Client: The target is the CRISPR-associated endoribonuclease Cas2 from Actinomycetota: MDLLVAYDVATRDREGERRLAEVAAVCERYGVRVQYSVFECRLTATAAESLVVELEATILPSDDSVLIYRFPGDLRTSRQALGRRRGSGPAGPWIV

The starting nanobody, numbered sequentially along its chain, is: QVQLVESGGGLVQAGGSLRLSCAASGRDSSVNDVGWFRQAQGKEREFVATIRLSDGGAYYTNSVKGRFTISRDDATNTVYLQMNSLKPEDTAIYYCAARVLDGLIIYIGARGYAYWGQGTQVTVSS

Predicted starting complex, target first:
């Protein structure tokens, strides 16, 4: 299951900075950072279920936004990259 | 379709305990987790706790960790929220909710939950 996770965490105080770090840490366990607040994930169904509930427990919905887009196939066939690339190197599978 | 019915709300003194029940009827194989939201007067619904149906993993918002425990009885298709060490700030309407993962966009927050109960009032007096 290929997912794109995009988040926007309000960092107006110490608690917001803590939540931003926690959201990023959750996403890093499941995927590869491709922009500052955007991760690409290739997950089993079980791992995707875990990601969703972990993010639910981490965010404050009055302040934070998380969007998860699900791709029916390999998200790389739906992606066009322009300019400087970000991430851990060449695109490829990794397992969570 | 899933129908959710909460019970167990009431008035309790600070420091006390209450157990909420959420009885589920009907079926939806796309349900990922069943949990609880709460809404205090004048505030938005906020996440409290959820239990993942596939493995029973429990997840909590920070303000209730160590005080609340979510559990599931598969035989009765019921989810429980054990609330201990209750505080006046826990006063709210508590809603049972079920998340489905069947769309192209997976929402985090209340918007991500497809099924909702009617709510049960919990009032914690000081």
């Amino acid at each position: 299951m290929d997912l794109l996770v995009a988040y926007d965490v309000a960092t107006r105080d110490r608690e917001g900075e803590r939540r931003l770090a926690e959201v990023a840490a959750v996403c890093e366990r499941y995927g590869v950072r491709v922009q500052y607040s955007v991760f690409e994930c290739r997950l089993t169904a079980t791992a995707a279920e875990s990601l969703v509930v972990e993010l639910e427990a981490t965010i404050l919905p009055s302040d934070d936004s998380v969007l998860i887009y699900r791709f029916p196939g390999d998200l790389r066939t739906s992606r066009q990259a322009l300019g400087r690339r970000r991430g851990s190197g060449p695109a490829g599978p990794w397992i969570v | 379709q899933v129908q959710l019915v909460e019970s167990g709300g009431g008035l309790v003194q600070a420091g006390g305990s209450l157990r909420l029940s959420c009885a589920a009827s009907g079926r939806d194989s796309s349900v990922n987790d069943v949990g609880w939201f709460r809404q205090a007067q004048g505030k938005e619904r906020e996440f409290v706790a959820t239990i993942r149906l596939s493995d029973g993993g429990a997840y909590y918002t920070n303000s209730v960790k160590g005080r609340f425990t979510i559990s599931r009885d598969d035989a009765t298709n019921t989810v429980y929220l054990q609330m201990n060490s209750l505080k006046p700030e826990d006063t709210a309407i508590y809603y049972c909710a079920a998340r489905v993962l069947d769309g192209l966009i997976i929402y985090i927050g209340a918007r991500g939950y497809a099924y909702w109960g009617q709510g049960t009032q919990v009032t914690v007096s000081s």

Consultant: All structures and outcomes here come from a structure prediction model, and none has been tested experimentally.

Client: Round 1 makes R52->L in the binder's CDR2 and L104->F in CDR3. R52 lies against target E49 and S50, hydrogen-bonding to the latter, and L104 pairs backbones with target R70. What happens?

Consultant: The pair is expected to enhance affinity greatly and becomes the template, the design that further substitutions build on. L52 gives up the hydrogen bond but adds target V53. F104 keeps its backbone pairing and rests against target Y69, R70 and F71, while binder G103 gains a backbone bond to R70. Extra nonpolar contact probably helps, though either substitution could be responsible.

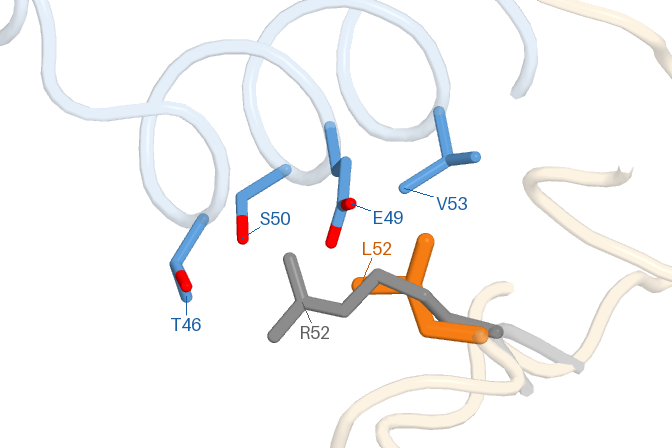
R52->L beside target E49, S50 and V53, with the old side chain gray, the new one orange and target residues blue. Dashes in these pictures mark polar contacts in a single prediction; the text goes by what most predictions agree on, which may be fewer bonds.

Client: Round 2 tries F104->Y and G109->I. F104 has those new contacts, and G109's backbone bonds to target E56.

Consultant: This scores far below the template, with no reliable binding pose. Isoleucine may crowd a spot where glycine fits, or the tyrosine hydroxyl may be unwelcome.

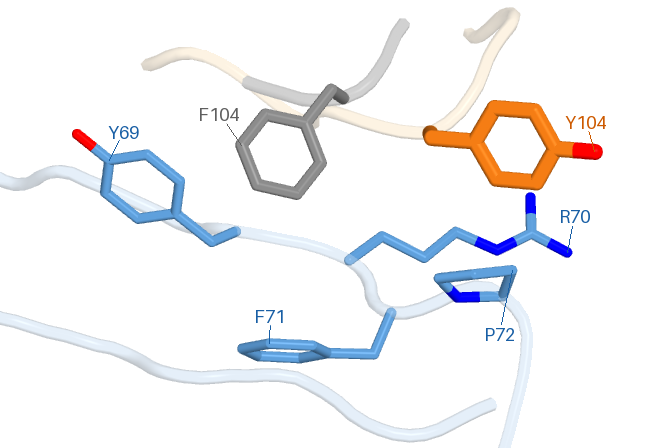
F104->Y with target Y69, R70 and F71.

Client: Round 3 has L52->V and I106->L. L52 touches target E49, S50 and V53. I106, in CDR3, contacts target V52, I68 and R70 and pairs backbones with I68.

Consultant: Affinity is expected to fall sharply. The shorter valine reaches only target V53, which may explain some of the loss. L106 keeps the same partners, so any cost of its different branching is not evident from the contacts.

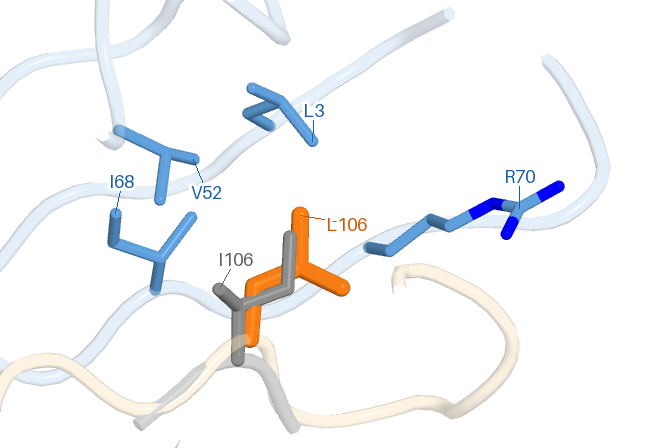
I106->L among target V52, I68 and R70.

Client: Round 4 combines N32->K, L52->H, R99->V and I106->R. N32 in CDR1 touches target E49, and R99 in CDR3 rests on target V52 and forms a salt bridge with E56. L52 and I106 sit as before.

Consultant: The variant scores far below the template and cannot be placed with confidence. Valine cannot make the salt bridge, and arginine brings charge to a largely nonpolar site, both plausible costs.

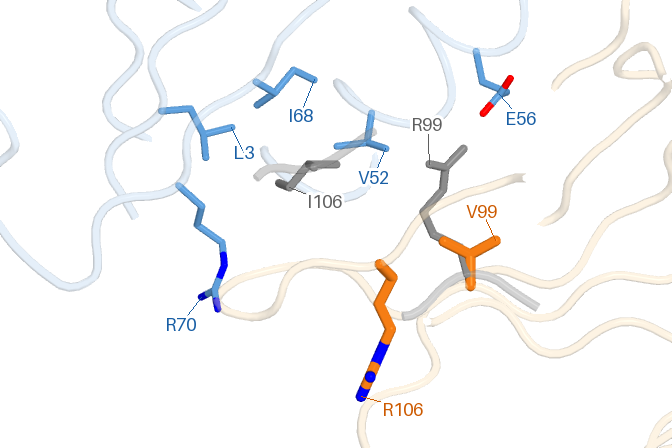
I106->R and R99->V near target V52, E56 and I68, with the variant laid onto the template's pose.

Client: Round 5 changes CDR3 with G103->P, Y107->R, A110->P and R111->E. G103 has its backbone bond to target R70, and the others make no consistent contact.

Consultant: These are expected to enhance affinity, and all four enter the template. R107 meets target L67 and P110 meets P61, while P103 only grazes R70 and E111 stays free. Binder I108 now pairs backbones with target V66, binder E44 reaches S62, and binder Y113 reaches E56. In exchange, L52 loses target S50, and F104 stops resting on Y69 and R70. The prolines may stiffen the loop in a shape that follows the target's strand.

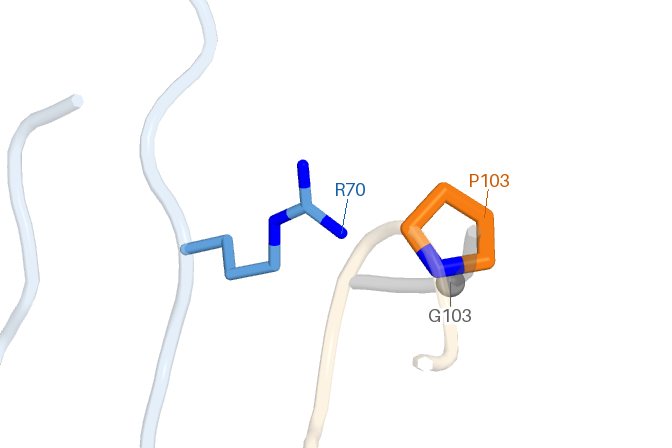
G103->P next to target R70.

Client: Round 6 brings Y59->F and I106->A. Binder Y59, in CDR2, covers target V53 and E54, and I106 still sits against V52, I68 and R70.

Consultant: A large reduction in affinity is predicted. F59 keeps both partners, but A106 retains only the backbone pairing. Although L52 regains target S50 and binder L101 reaches R70, alanine probably leaves a gap between the target's helix and strand.

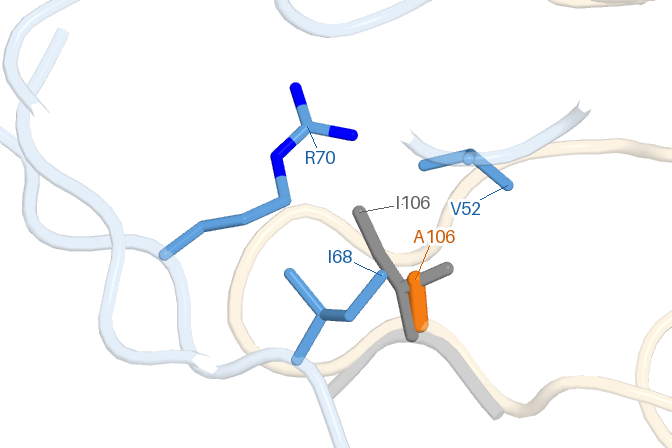
I106->A with target V52, I68 and R70.

Client: What about L52->I, S54->Y, L101->M and I105->M in round 7? L52 touches target E49 and V53, S54 hydrogen-bonds to E49, L101 rests on V52, and I105 on Y69.

Consultant: Together they score far below the template. The methionines keep their partners, but I52 touches only V53, and Y54 lies against target T46 instead. Losing both CDR2 contacts with E49 is a likely cause.

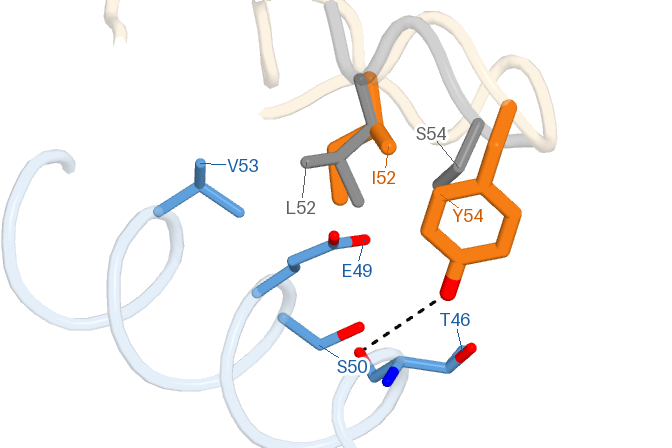
S54->Y and L52->I near target T46, E49 and V53.

Client: Round 8 pairs I106->L with Y113->R. I106 bridges target V52 and I68, and Y113, at the end of CDR3, leans on target E56.

Consultant: Affinity is expected to drop steeply, and no dependable pose emerges, even though arginine might seem suited to a glutamate. Leucine at 106 has now appeared in two poor variants, which casts suspicion on it without isolating it.

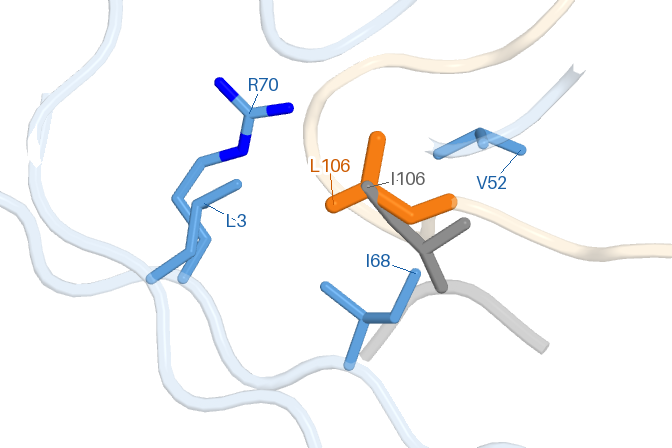
I106->L beside target V52, I68 and R70.

Client: Round 9 makes I105->V and A114->D. I105 lies on target Y69, and A114 has no lasting contact.

Consultant: This scores above the template and replaces it. V105 still touches Y69 and D114 stays off the target, so the contacts do not explain the gain. Valine does preserve the beta-branching that suits a strand.

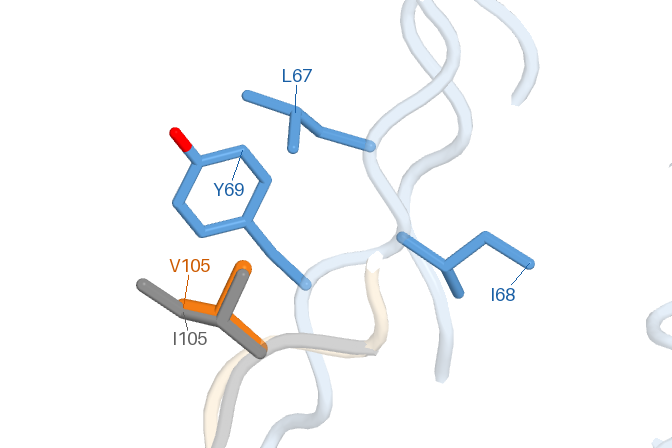
I105->V by target L67, I68 and Y69.

Client: Round 10 tries N32->D and P110->R. N32 touches target E49, and P110 sits against target P61.

Consultant: The pair is expected to reduce affinity considerably. D32 puts a negative charge close to E49, probably causing repulsion. R110 leaves P61 and only brushes E56, while binder L101 and R107 lose target V52 and L67, suggesting that the loop shifts.

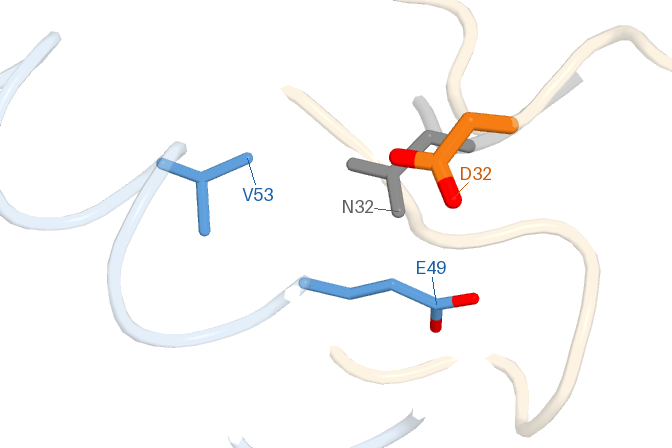
N32->D near target E49 and V53.

Client: In round 11 come D102->Q and Y113->K. D102, in CDR3, has a backbone hydrogen bond to target R70, and Y113 rests on E56.

Consultant: The result scores far below the template, without a trustworthy pose. Neither positive residue tried at 113 has come with a gain, so the ring may matter more than charge pairing, although both had companion substitutions.

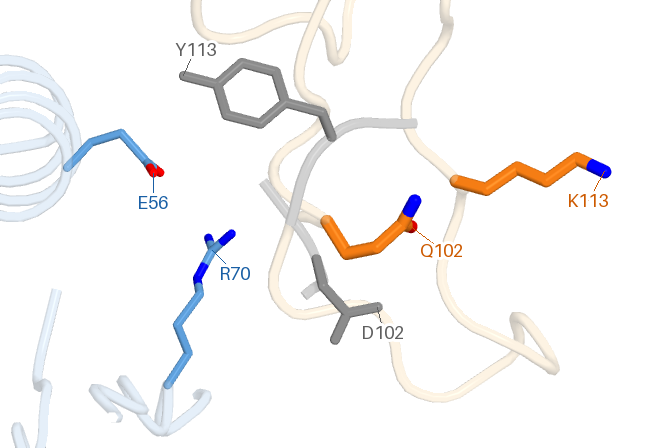
D102->Q and Y113->K near target R70 and E56, with the variant laid onto the template's pose.

Client: Round 12 has N32->Y, D102->T, P103->L and V105->E. N32 meets target E49, D102 bonds to R70, P103 skims R70, and V105 touches Y69.

Consultant: Expected affinity is greatly reduced. Y32 keeps E49, but T102 and L103 hardly reach R70, and E105 leaves Y69. L52 regains target S50, yet S54 loses its bond to E49, and R99 and L101 both come off target V52. Glutamate is probably a poor replacement for a nonpolar contact, and the scattered losses suggest a wider loosening.

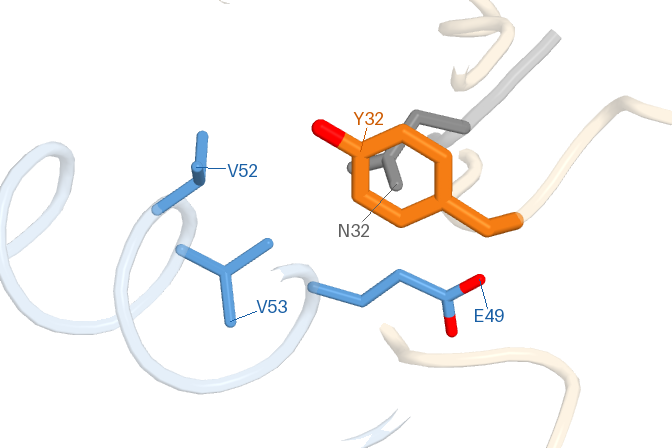
N32->Y with target E49, V52 and V53.

Client: Round 13 makes L101->F, D102->E, G109->R and Y113->D. L101 touches target V52, D102 bonds to R70, and G109 and Y113 both meet E56.

Consultant: It scores well below the template, and its placement is uncertain. Aspartate at 113 could repel E56, and arginine at 109, like isoleucine earlier, may lack room.

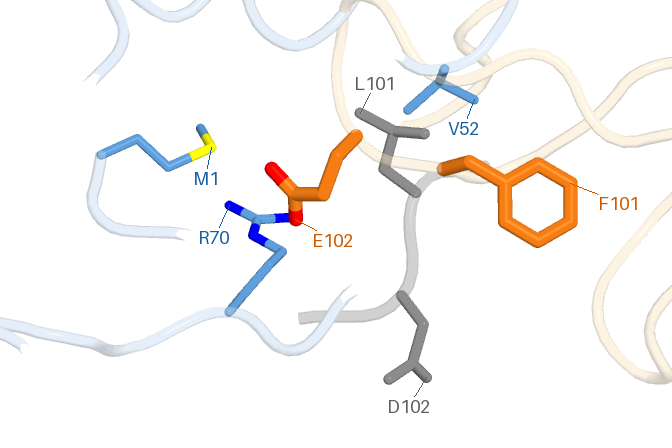
L101->F and D102->E near target V52 and R70, with the variant laid onto the template's pose.

Client: Round 14 tries S54->I and D102->G. S54 hydrogen-bonds to target E49, and D102's backbone to R70.

Consultant: A major loss of affinity is predicted, again with no convincing pose. Isoleucine has no hydroxyl to offer E49, and glycine may make CDR3 too flexible.

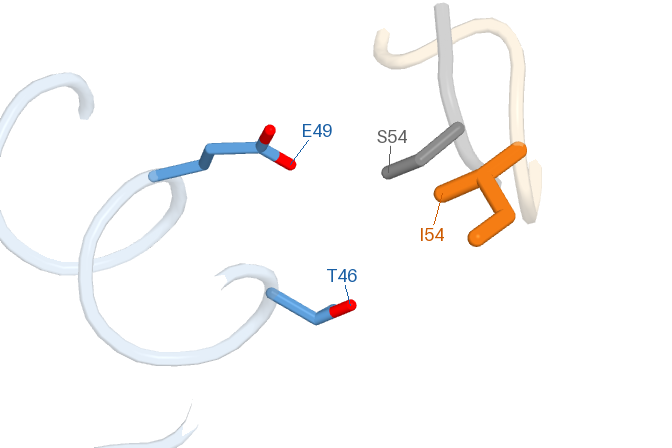
S54->I beside target T46 and E49.

Client: Round 15 combines I106->V and I108->N. I106 contacts target V52, I68 and R70. I108 nestles among target V52, L55, E56, I59, V66 and I68, and pairs backbones with V66.

Consultant: This scores far below the template and has no well-defined pose. I108 occupies a mostly hydrophobic pocket, where a polar amide would probably be costly. The smaller valine may also underfill the neighboring site.

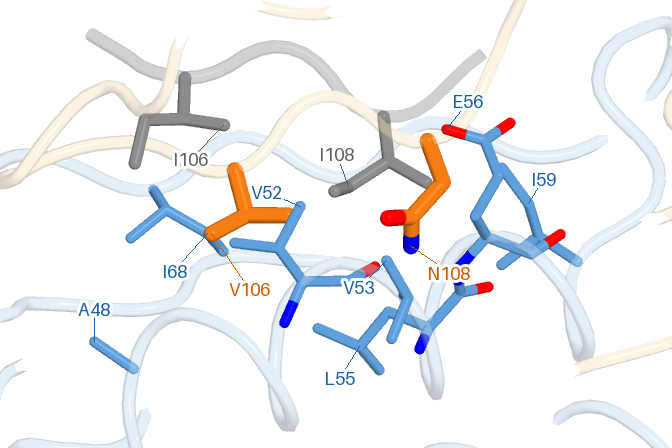
I108->N and I106->V among target V52, L55, I59 and I68, with the variant laid onto the template's pose.

Client: Round 16 makes L52->I and R99->K. L52 spans target E49 and V53, while R99 touches target V52 and forms the E56 salt bridge.

Consultant: These are expected to reduce affinity substantially. I52 keeps only E49, and K99 keeps only the salt bridge. The binder seems to shift: its E44 bonds to target S62 and its F47 reaches V53, but N32 leaves E49, D33 and T50 leave V53, and D33 approaches the like-charged E49. Similar chemistry apparently cannot replace the original shapes.

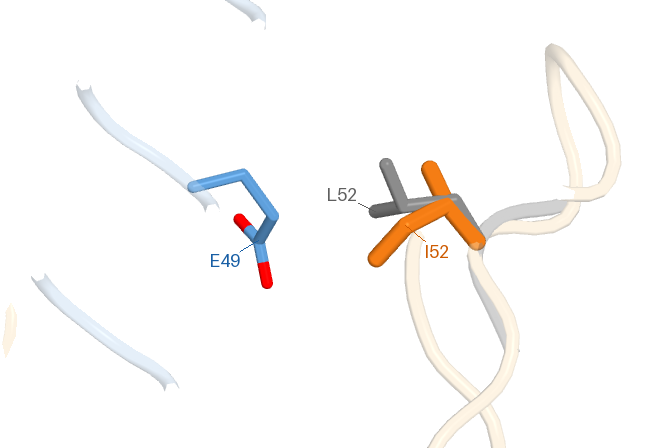
L52->I at target E49, with the old binder laid onto the new pose.

Client: Round 17 tries D102->H and V105->Y. D102 has its backbone bond to target R70, and V105 rests on Y69.

Consultant: The variant scores below the template. H102 keeps the bond, and Y105 touches both target L67 and Y69, so the contacts offer no explanation for the decline.

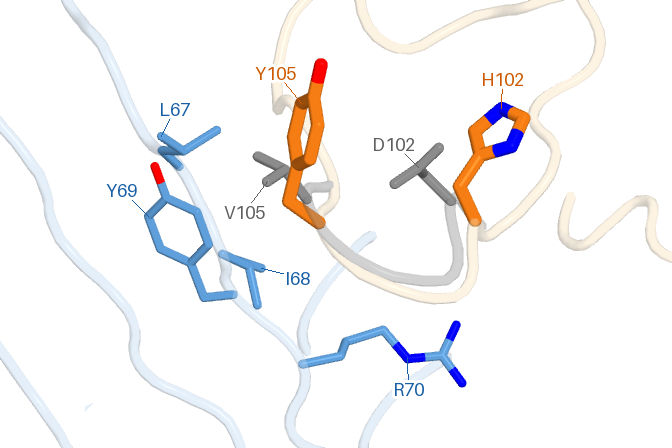
V105->Y and D102->H along target L67, Y69 and R70.

Client: Which design is best overall?

Consultant: The round 9 template, carrying R52->L, G103->P, L104->F, I105->V, Y107->R, A110->P, R111->E and A114->D. It scores far above the start, with a confidently predicted interface. Its sequence is: QVQLVESGGGLVQAGGSLRLSCAASGRDSSVNDVGWFRQAQGKEREFVATILLSDGGAYYTNSVKGRFTISRDDATNTVYLQMNSLKPEDTAIYYCAARVLDPFVIRIGPEGYDYWGQGTQVTVSS

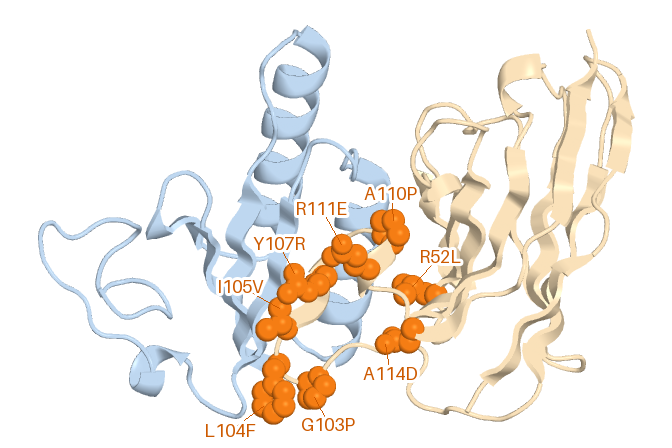
The final complex, with the target pale blue, the binder pale orange and side chains that differ from the start as orange spheres.

Client: What does this target want from a binder?

Consultant: The predictions favor a CDR3 that runs along the target's strand, with binder positions 104, 106 and 108 pairing backbones with R70, I68 and V66. Isoleucines at 106 and 108 fill the hydrophobic groove between that strand and the helix. Around them, the favored set is aspartate at 102, phenylalanine at 104, valine at 105 against target Y69, arginine at 107 against L67, and prolines at 103 and 110.

On the target's helix, the predictions favor binder L52 spanning E49 and V53, a small hydrogen-bonding serine at 54 and a neutral asparagine at 32. Binder F47 and Y59 add aromatic cover, L101 rests on V52, and R99, G109 and Y113 gather around E56.

They disfavor smaller, polar or differently branched residues in the groove, beta-branching at binder position 52, bulk at 54 or 109, negative charge near target E49, and charged replacements for Y113. Every round changes several residues together, so each preference for a single position remains an inference.